# Designing a minibinder against a Shewanella DUF4145 protein

A protein surface that mixes carboxylates with hydrocarbon poses a chemical problem. A binder must cover the nonpolar patches without stripping water from charged groups and leaving them unpaired. The target here, a DUF4145 domain-containing protein from Shewanella, presents such a surface: largely helical, with leucines set among glutamates and aspartates.

Target sequence: MALWVGDCPRCKAKNMTFDVESYVFVRKFTNFQDILEVSAQCRQCRQLSILLCLSQNHDHSHKGRIAIAAIPDDLENHFKFQRLVTNADIDVAEAPEHTPSDIKQAFEEGAKCLAVGCNNASGAMFRLALDLSSKSLLPEEGSPDINYRQRTNLADRLNWLFDNRHWPESLRELAVCIRLDGNDGAHDGALGIEDAEDLMDFTYLLLEKIYTEPARIEASKARREARRTAAKV

Starting binder, 79 residues: MKNIEEALEFLKTEEGKKAFKEAVENLKKNGLLEKDKEKYKEWLPVVEEILERGEIINEDSRYYLWFFARYVRRFLRRQ

Predicted structure:
């Protein structure tokens, strides 16, 4: 029976022996290596965990499920352990294209929190992404067009931007129920999963409006200009 | 039932835009009611294909379709 020794992500036991149960082929990694997912049972808590491994020989990887009994005592002698599969590997929403790196990080952190059910933390990250992106669109300091509260309060700032950027009213209407500046007492102050999902969706669409759409327009102009220049050479 | 060309023509009209605005408001307020389920399920794949293609529709209709698809998917997942 194949064995693996490592830290259990379920019970937190250190240097615990796992009994390897099964393998599945996931995909080719290189000409000589495949990515495998290996199920292994912790000897302490008896719960299964999934190991991400690399095979060292492509032909051997195709036989992994059938050949489990043929694996000797140590898994590491035959497959290179890479990492444990955890909740961090859940496929989550990415920020829209061309989103600046600090805002992208906030959005994607929020999406990870949402995927694991940390709704309040998720909402805080989406609000941060909205705050940073909306501030980047404000007039210079001292402008008479915007007041201090609009500059500093996210909800007032977004309303000002909708009015002054002439963004579609449908986007504003979709934002009406989003919890940017509290509907106090609605849910004991806790953000529900539907509230967090709505906030993620609004943030995505707004970032797309701010960063993705202008960048796509600029890329289209650049391609047209490049074709014109190349035709003259 | 609906083909994408008929759906695009409907969405160009104010009636089409209003219909999806009202559908989104209904989904936010009431969830996916049994009386709406068959109609919204029929529209869902058409709406999703329109959004995936990125064809030119007015911005208001795009956002109403986007939320329509998200809410219908959300409520169907929970049933």
């Amino acid at each position: 029976m194949a064995l693996w020794v490592g830290d259990c992500p379920r019970c937190k036991a250190k240097n615990m022996t796992f009994d390897v149960e099964s393998y599945v082929f996931v995909r080719k990694f290189t000409n000589f290596q495949d990515i495998l997912e290996v199920s292994a049972q912790c000897r302490q808590c008896r719960q299964l965990s999934i190991l991400l491994c690399l095979s060292q020989n492509h032909d051997h990887s195709h036989k992994g499920r059938i050949a489990i009994a043929a694996i000797p005592d140590d898994l590491e002698n035959h497959f290179k352990f890479q990492r444990l599969v955890t909740n961090a590997d859940i496929d989550v929403a990415e920020a829209p294209e061309h989103t600046p790196s600090d805002i992208k990080q906030a959005f994607e952190e929020g999406a990870k929190c949402l995927a694991v059910g940390c709704n309040n933390a998720s909402g805080a990250m989406f609000r941060l992404a909205l705050d940073l992106s909306s501030k980047s669109l404000l007039p210079e300091e001292g402008s008479p067009d915007i007041n201090y509260r609009q500059r500093t309060n996210l909800a007032d700032r977004l309303n000002w931007l909708f009015d002054n950027r002439h963004w579609p009213e449908s986007l504003r209407e979709l934002a009406v129920c989003i919890r940017l500046d509290g509907n106090d007492g609605a849910h004991d102050g806790a953000l529900g999963i539907e509230d967090a999902e709505d906030l993620m969706d609004f943030t995505y669409l707004l970032l797309e409006k701010i960063y993705t759409e202008p960048a796509r327009i600029e890329a289209s102009k650049a391609r047209r200009e490049a074709r014109r220049t190349a035709a003259k050479v | 039932m609906k083909n994408i060309e008929e759906a695009l023509e409907f969405l160009k009209t104010e009636e089409g835009k209003k219909a999806f605005k009202e559908a989104v408001e209904n989904l936010k307020k009431n969830g996916l009611l049994e009386k709406d389920k068959e109609k919204y399920k029929e529209w869902l794949p058409v709406v999703e294909e329109i959004l995936e293609r990125g064809e030119i529709i007015n911005e208001d209709s795009r956002y109403y379709l986007w939320f329509f698809a998200r809410y219908v998917r959300r409520f169907l997942r929970r049933q």

All structures and effects described here come from comparing computed models, and none is measured. Each step mutates the incumbent, the best design so far, and is judged against it.

## Step 1: E25Y

The E25Y mutation improves predicted engagement of the target. Glu25, in the binder's second helix, lies near the like charge of target Glu173, whereas tyrosine packs against target Cys177. Replacing repulsion with packing probably explains the gain, and binder Lys28 also acquires a salt bridge to target Asp198. This variant becomes the incumbent.

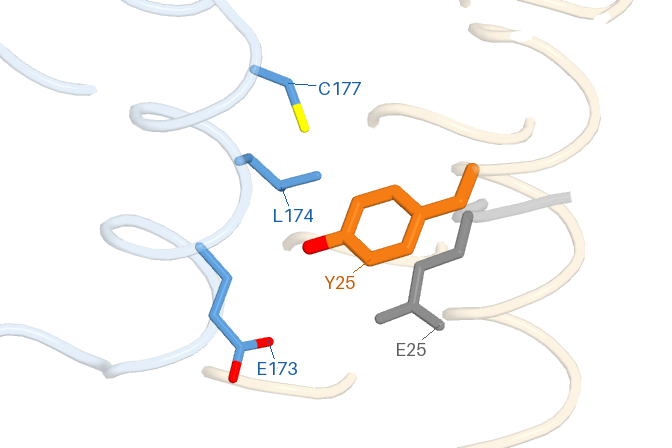
E25Y beside target Glu173, Leu174 and Cys177, with the old side chain gray, the new one orange and target residues blue. Throughout, dashed lines are the polar contacts of just the one model drawn; the discussion ignores those that don't recur across predictions.

## Step 2: K21Q and R74K

Together, K21Q and R74K severely impair predicted binding. In the incumbent, Lys21 pairs with target Glu173, while Arg74, in the fourth helix, bridges target Glu197 and Asp201. Glutamine lacks the charge, and lysine lacks arginine's broad guanidinium group. The variant has no reliably modelled complex, and either mutation could be responsible.

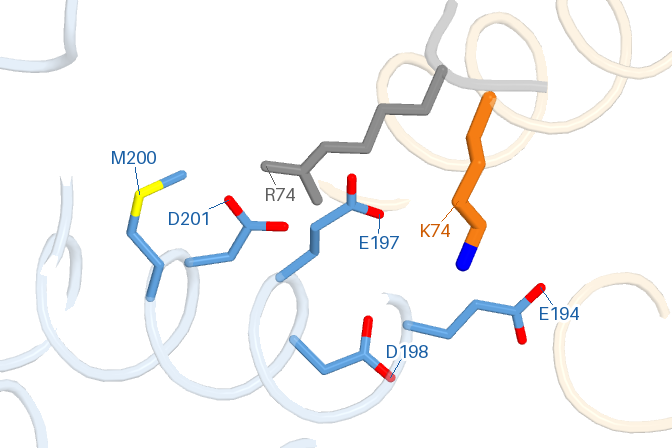
R74K near target Glu197, Asp198 and Asp201.

## Step 3: N3S and F75Y

The binder bearing N3S and F75Y is expected to stick less well than the incumbent. Neither Asn3, in a loop, nor Phe75, in the fourth helix, touches the target steadily. Ser3 stays clear, and Tyr75 only grazes target Glu194. Binder Tyr71 loses its packing on target Asp198, but Arg74 and Arg77 gain salt bridges, so the contacts offer no clear explanation.

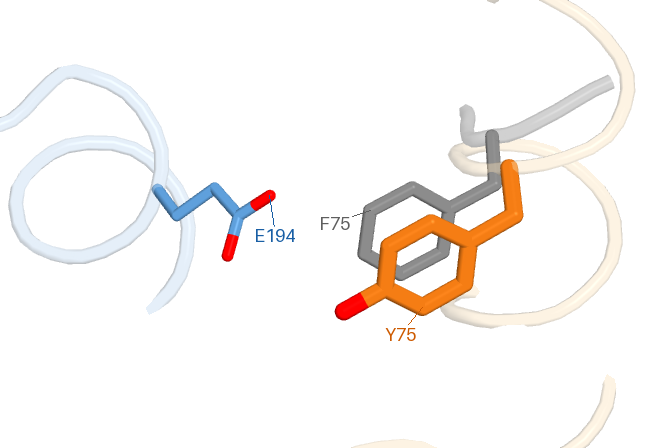
F75Y beside target Glu194.

## Step 4: K21G and R62P

With K21G and R62P, predicted affinity falls sharply, and no dependable pose emerges. The mutations remove the side chains that pair with target Glu173 and Glu208, respectively. Glycine and proline also tend to destabilize helices, so the damage may involve the fold as well as the charges.

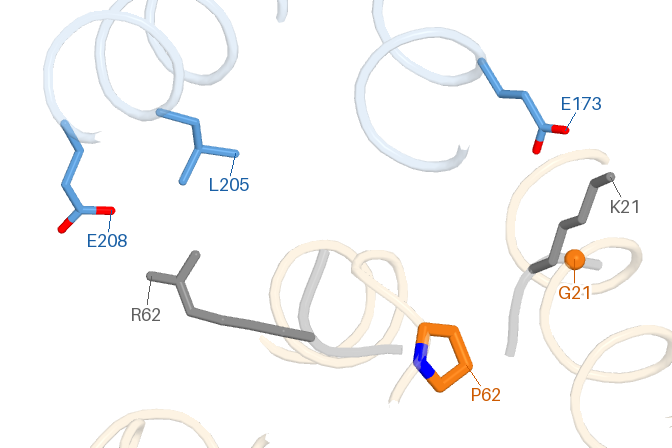
K21G and R62P, overlaid on the earlier pose, near target Glu173, Leu205 and Glu208.

## Step 5: F67W and R74M

The F67W/R74M variant is predicted to engage the target far less strongly, with no convincing pose. Binder Phe67 rests on target Leu174, Asp201 and Leu205. Tryptophan enlarges that ring, while methionine cannot form the salt bridges of Arg74. This step alone cannot separate the two effects.

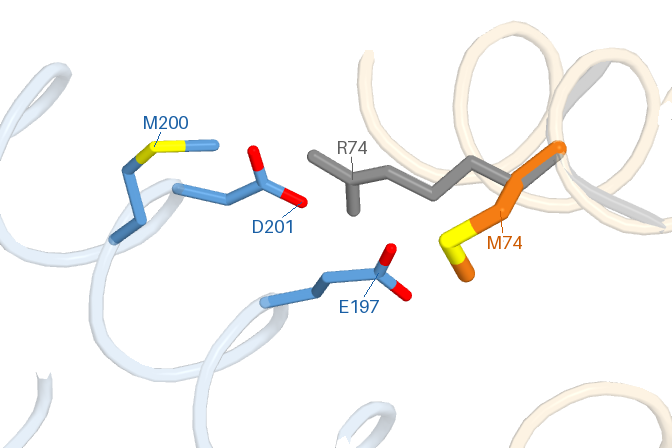
R74M, overlaid on the earlier pose, near target Glu197, Met200 and Asp201.

## Step 6: F67L

The computed effect of F67L is a large loss of engagement, leaving the binder without a credible placement. Leucine is hydrophobic but smaller than phenylalanine and lacks its flat face. Hydrophobicity alone therefore seems insufficient to cover target Leu174 and Leu205.

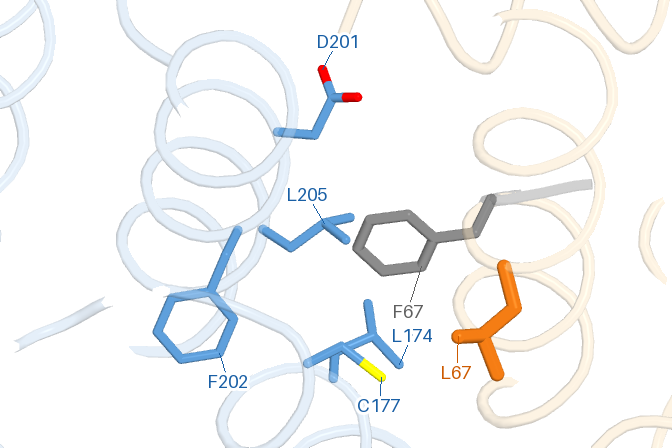
F67L near target Leu174, Phe202 and Leu205.

## Step 7: Y64Q and R74K

Introducing Y64Q and R74K greatly weakens predicted binding and leaves the pose uncertain. Binder Tyr64 packs on target Ser170 and hydrogen-bonds to Glu173. Glutamine can donate a hydrogen bond but offers no ring. Because Lys74 again has a companion mutation, its own cost remains unknown.

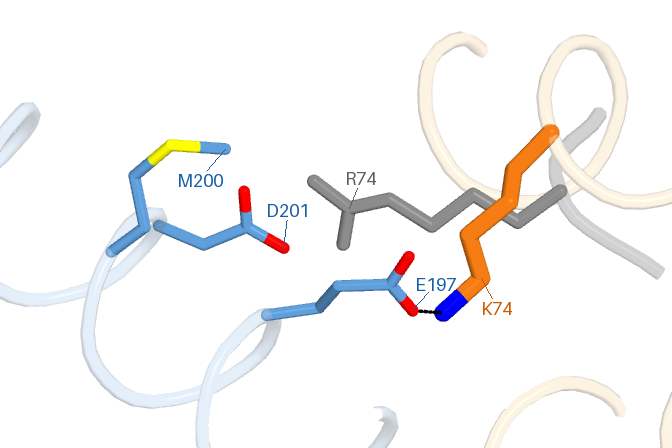
R74K near target Glu197, Met200 and Asp201.

## Step 8: N3S and Y25E

A binder carrying N3S and Y25E is predicted to hold the target less well. Ser3 makes no steady contact. Glu25 gives up the packing on target Cys177 and again approaches Glu173, while binder Lys28 loses its salt bridge. This mirrors step 1, pointing to position 25 as the likely cause.

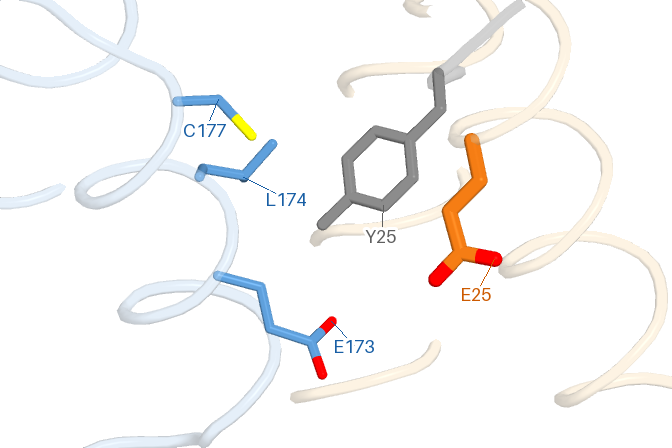
Y25E beside target Glu173, Leu174 and Cys177.

## Step 9: W66R

For W66R, expected affinity drops steeply, and no trustworthy complex is found. Binder Trp66 packs against target Asp201 and Leu205. Arginine might seem suited to an acidic neighborhood, but its charge apparently cannot replace the broad indole surface.

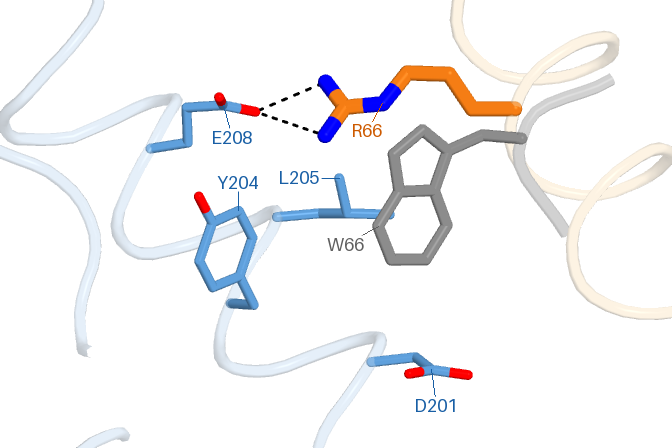
W66R near target Asp201, Tyr204, Leu205 and Glu208.

## Step 10: E59M

The E59M variant engages the target less strongly in the model. Binder Glu59 sits near the like charge of target Glu213, but also packs on Pro168 and pairs with Lys209. Methionine makes no steady contact, and binder Asp60 loses a hydrogen bond to the target's Ser170 backbone. Those losses seem to outweigh any relief of repulsion.

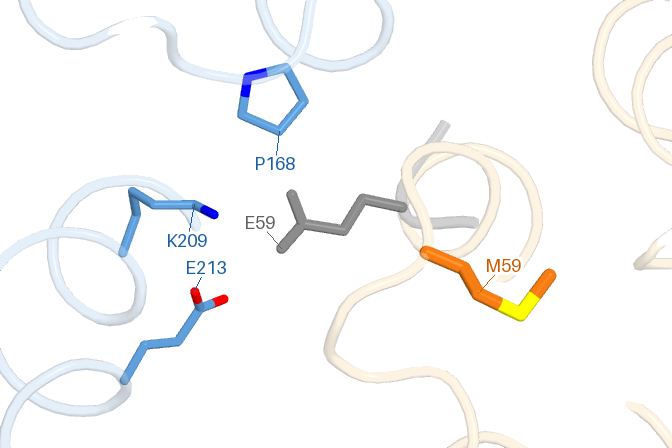
E59M near target Pro168, Lys209 and Glu213.

## Step 11: F67Y and R78K

Combining F67Y with R78K reduces predicted engagement. Tyr67 keeps the packing partners of phenylalanine, and position 78 trades a salt bridge with target Glu197 for one with Glu194. Although other salt bridges appear, binder Tyr71 loses both its hydrogen bond and its packing with target Asp198. That loss may matter, but cannot be assigned to either mutation.

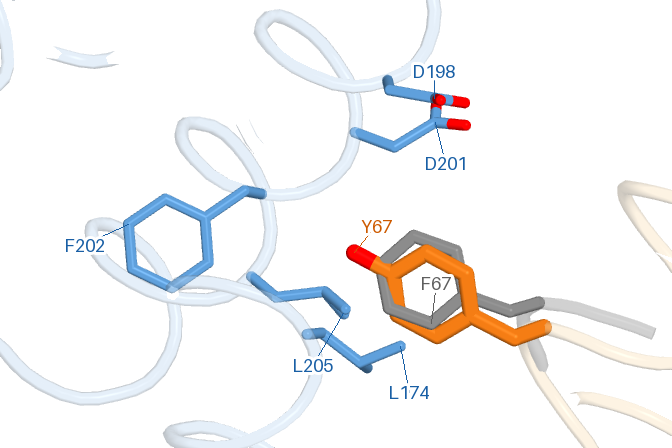
F67Y among target Leu174, Asp198, Asp201, Phe202 and Leu205.

## Step 12: Y63I and F67W

When introduced together, Y63I and F67W improve predicted binding. Ile63 keeps tyrosine's contact with target Pro168 and packs on Ser170 in place of Leu171 and Leu205. Trp67 retains phenylalanine's contacts, extends to target Asp198 and Phe202, and hydrogen-bonds to Asp201. Binder Trp66 also reaches target Tyr204.

Indole plausibly suits this mixed patch by offering both a wide face and a hydrogen-bond donor, though the credit belongs to the pair. The result casts suspicion on R74M in step 5, unless Trp67 needs the smaller Ile63 beside it. Both mutations enter the incumbent.

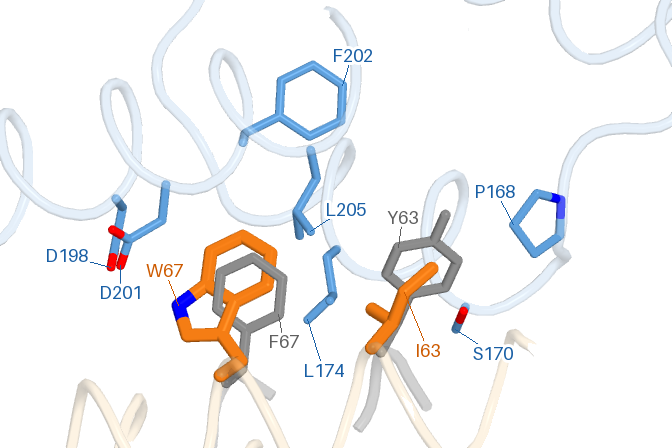
Y63I and F67W against target Pro168, Ser170, Leu174, Asp201, Phe202 and Leu205.

## Step 13: Y64D and W67E

With Y64D and W67E, the binder is expected to stick far less well, and its placement becomes unreliable. Both original rings pack on target Leu174. The mutations remove that cover and would bring carboxylates toward target Glu173, Asp198 and Asp201, probably adding repulsion to lost packing.

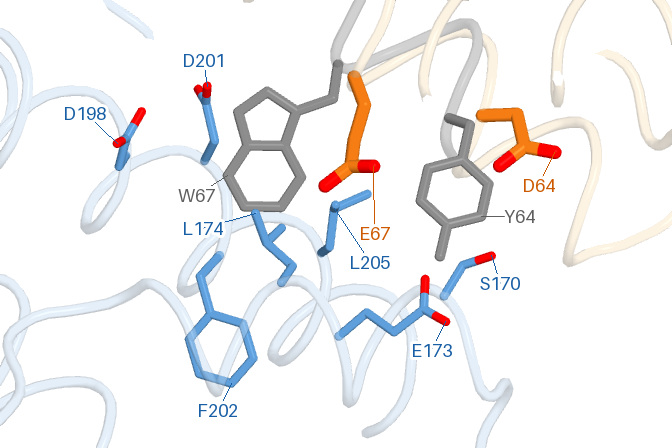
Y64D and W67E near target Glu173, Leu174, Asp198 and Asp201.

## Step 14: Y64N and R78K

Predicted affinity falls heavily for Y64N with R78K, again without a secure pose. Asparagine is probably too short to reproduce Tyr64's contacts with target Ser170, Glu173 and Leu174. Lys78, replacing an arginine paired with target Glu197, still allowed a modelled complex in step 11, making position 64 the likelier culprit.

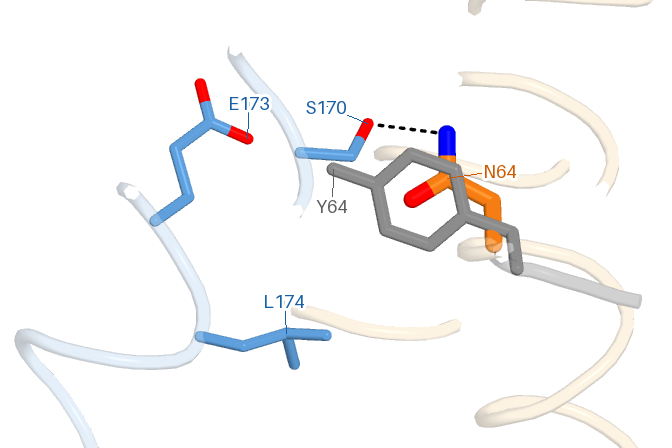
Y64N near target Ser170, Glu173 and Leu174.

## Step 15: Y25W and D60Y

The Y25W/D60Y variant is predicted to engage the target more strongly than the incumbent. Tyr25 by now only brushes the target, whereas Trp25 packs on its Leu174 and Cys177. Binder Asp60 hydrogen-bonds to the target's Glu169 backbone and to Ser170. Tyr60 instead lies across Glu169, Ser170 and Glu173, bonding to Ser170 through its backbone and also to Glu173.

Binder Arg62 gains a salt bridge with target Glu213, while approaching the like charge of Lys209. Broader packing and one less acid plausibly account for the improvement. Both mutations are carried forward.

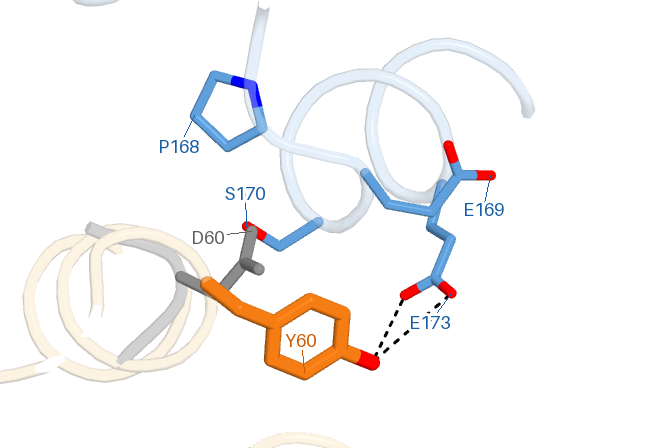
D60Y beside target Glu169, Ser170 and Glu173.

## Step 16: Y60T

On its own, Y60T lowers computed engagement. Threonine preserves the packing and backbone hydrogen bond with target Ser170 but loses Glu169 and Glu173. Tyrosine's reach therefore appears to contribute to the interface.

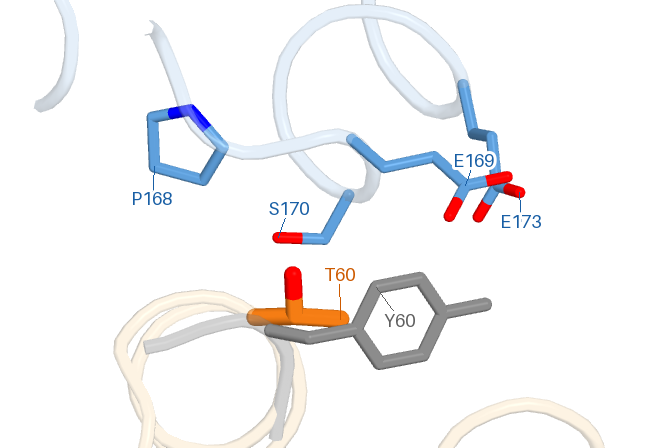
Y60T beside target Glu169, Ser170 and Glu173.

## Step 17: Y60R

The Y60R mutation strongly impairs predicted binding. Despite the nearby glutamates, arginine forms no salt bridge and keeps only the contacts with target Ser170. Length and positive charge seem no substitute for the ring, although the contacts do not explain why arginine costs more than threonine.

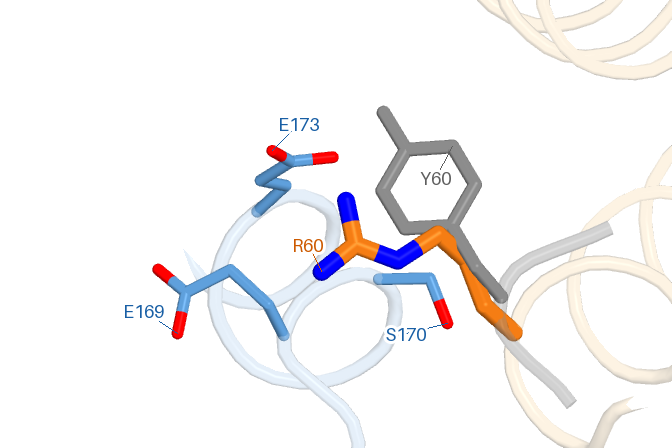
Y60R beside target Glu169, Ser170 and Glu173.

## Step 18: E59Y and R62Y

The binder bearing E59Y and R62Y is predicted to stick much less well. Tyr59 packs on target Pro168 and Glu213 but cannot form glutamate's salt bridge with Lys209. Tyr62 replaces arginine's bridges to target Glu208 and Glu213 with a hydrogen bond to Glu208, and binder Ile63 loses contact with Pro168. This charged edge appears to favor ion pairs over rings.

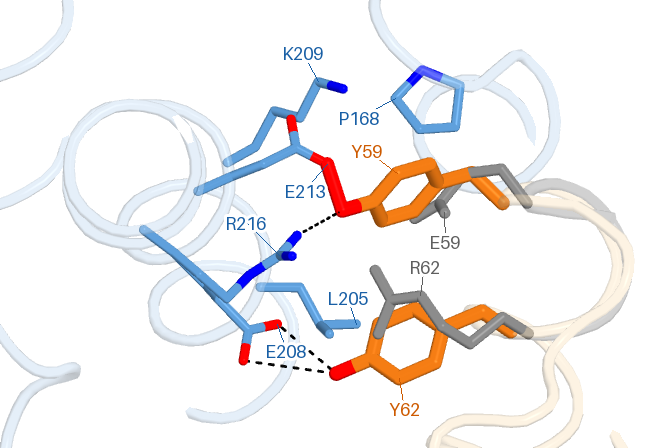
E59Y and R62Y near target Pro168, Glu208, Lys209 and Glu213.

## The final design

The best design comes from step 15 and differs from the start by E25W, D60Y, Y63I and F67W. Its interface is confidently modelled, and its predicted binding is far better than that of the starting binder.

Final sequence: MKNIEEALEFLKTEEGKKAFKEAVWNLKKNGLLEKDKEKYKEWLPVVEEILERGEIINEYSRIYLWWFARYVRRFLRRQ

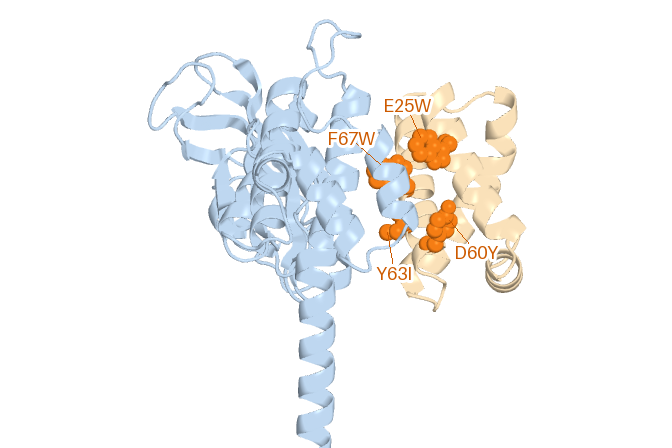
The final complex, with the target pale blue, the binder pale orange and side chains that differ from the start as orange spheres.

## What this target wants from a binder

The predictions favor an aromatic center, supplied mostly by the binder's fourth helix. Trp66 and Trp67 cover the target around Leu205, with Trp67 reaching Leu174 and Phe202. Ile63 packs beside Pro168, and Trp25 adds cover over Leu174 and Cys177. Tyr60, Tyr64 and Tyr71 combine packing with hydrogen bonds to target Glu173 or Asp198.

Around that center, the models favor complementary charges. Binder Lys21 and Lys28 meet target Glu173 and Asp198, while Arg70, Arg74 and Arg78 face the acids from Glu194 to Asp201. Binder Arg62 pairs with target Glu208 and Glu213, and Glu59 with Lys209. Support for Lys21, Arg62, Tyr64, Arg74 and Arg78 comes from paired mutations, while Lys28, Arg70 and Tyr71 are never varied.

The predictions disfavor an acid at position 25, smaller or charged replacements for the rings at 60, 64, 66 and 67, helix-breaking residues, and the exchange of peripheral salt bridges for neutral bulk. Even on this acidic target, they favor positive charge where it finds a partner without displacing a well-packed ring.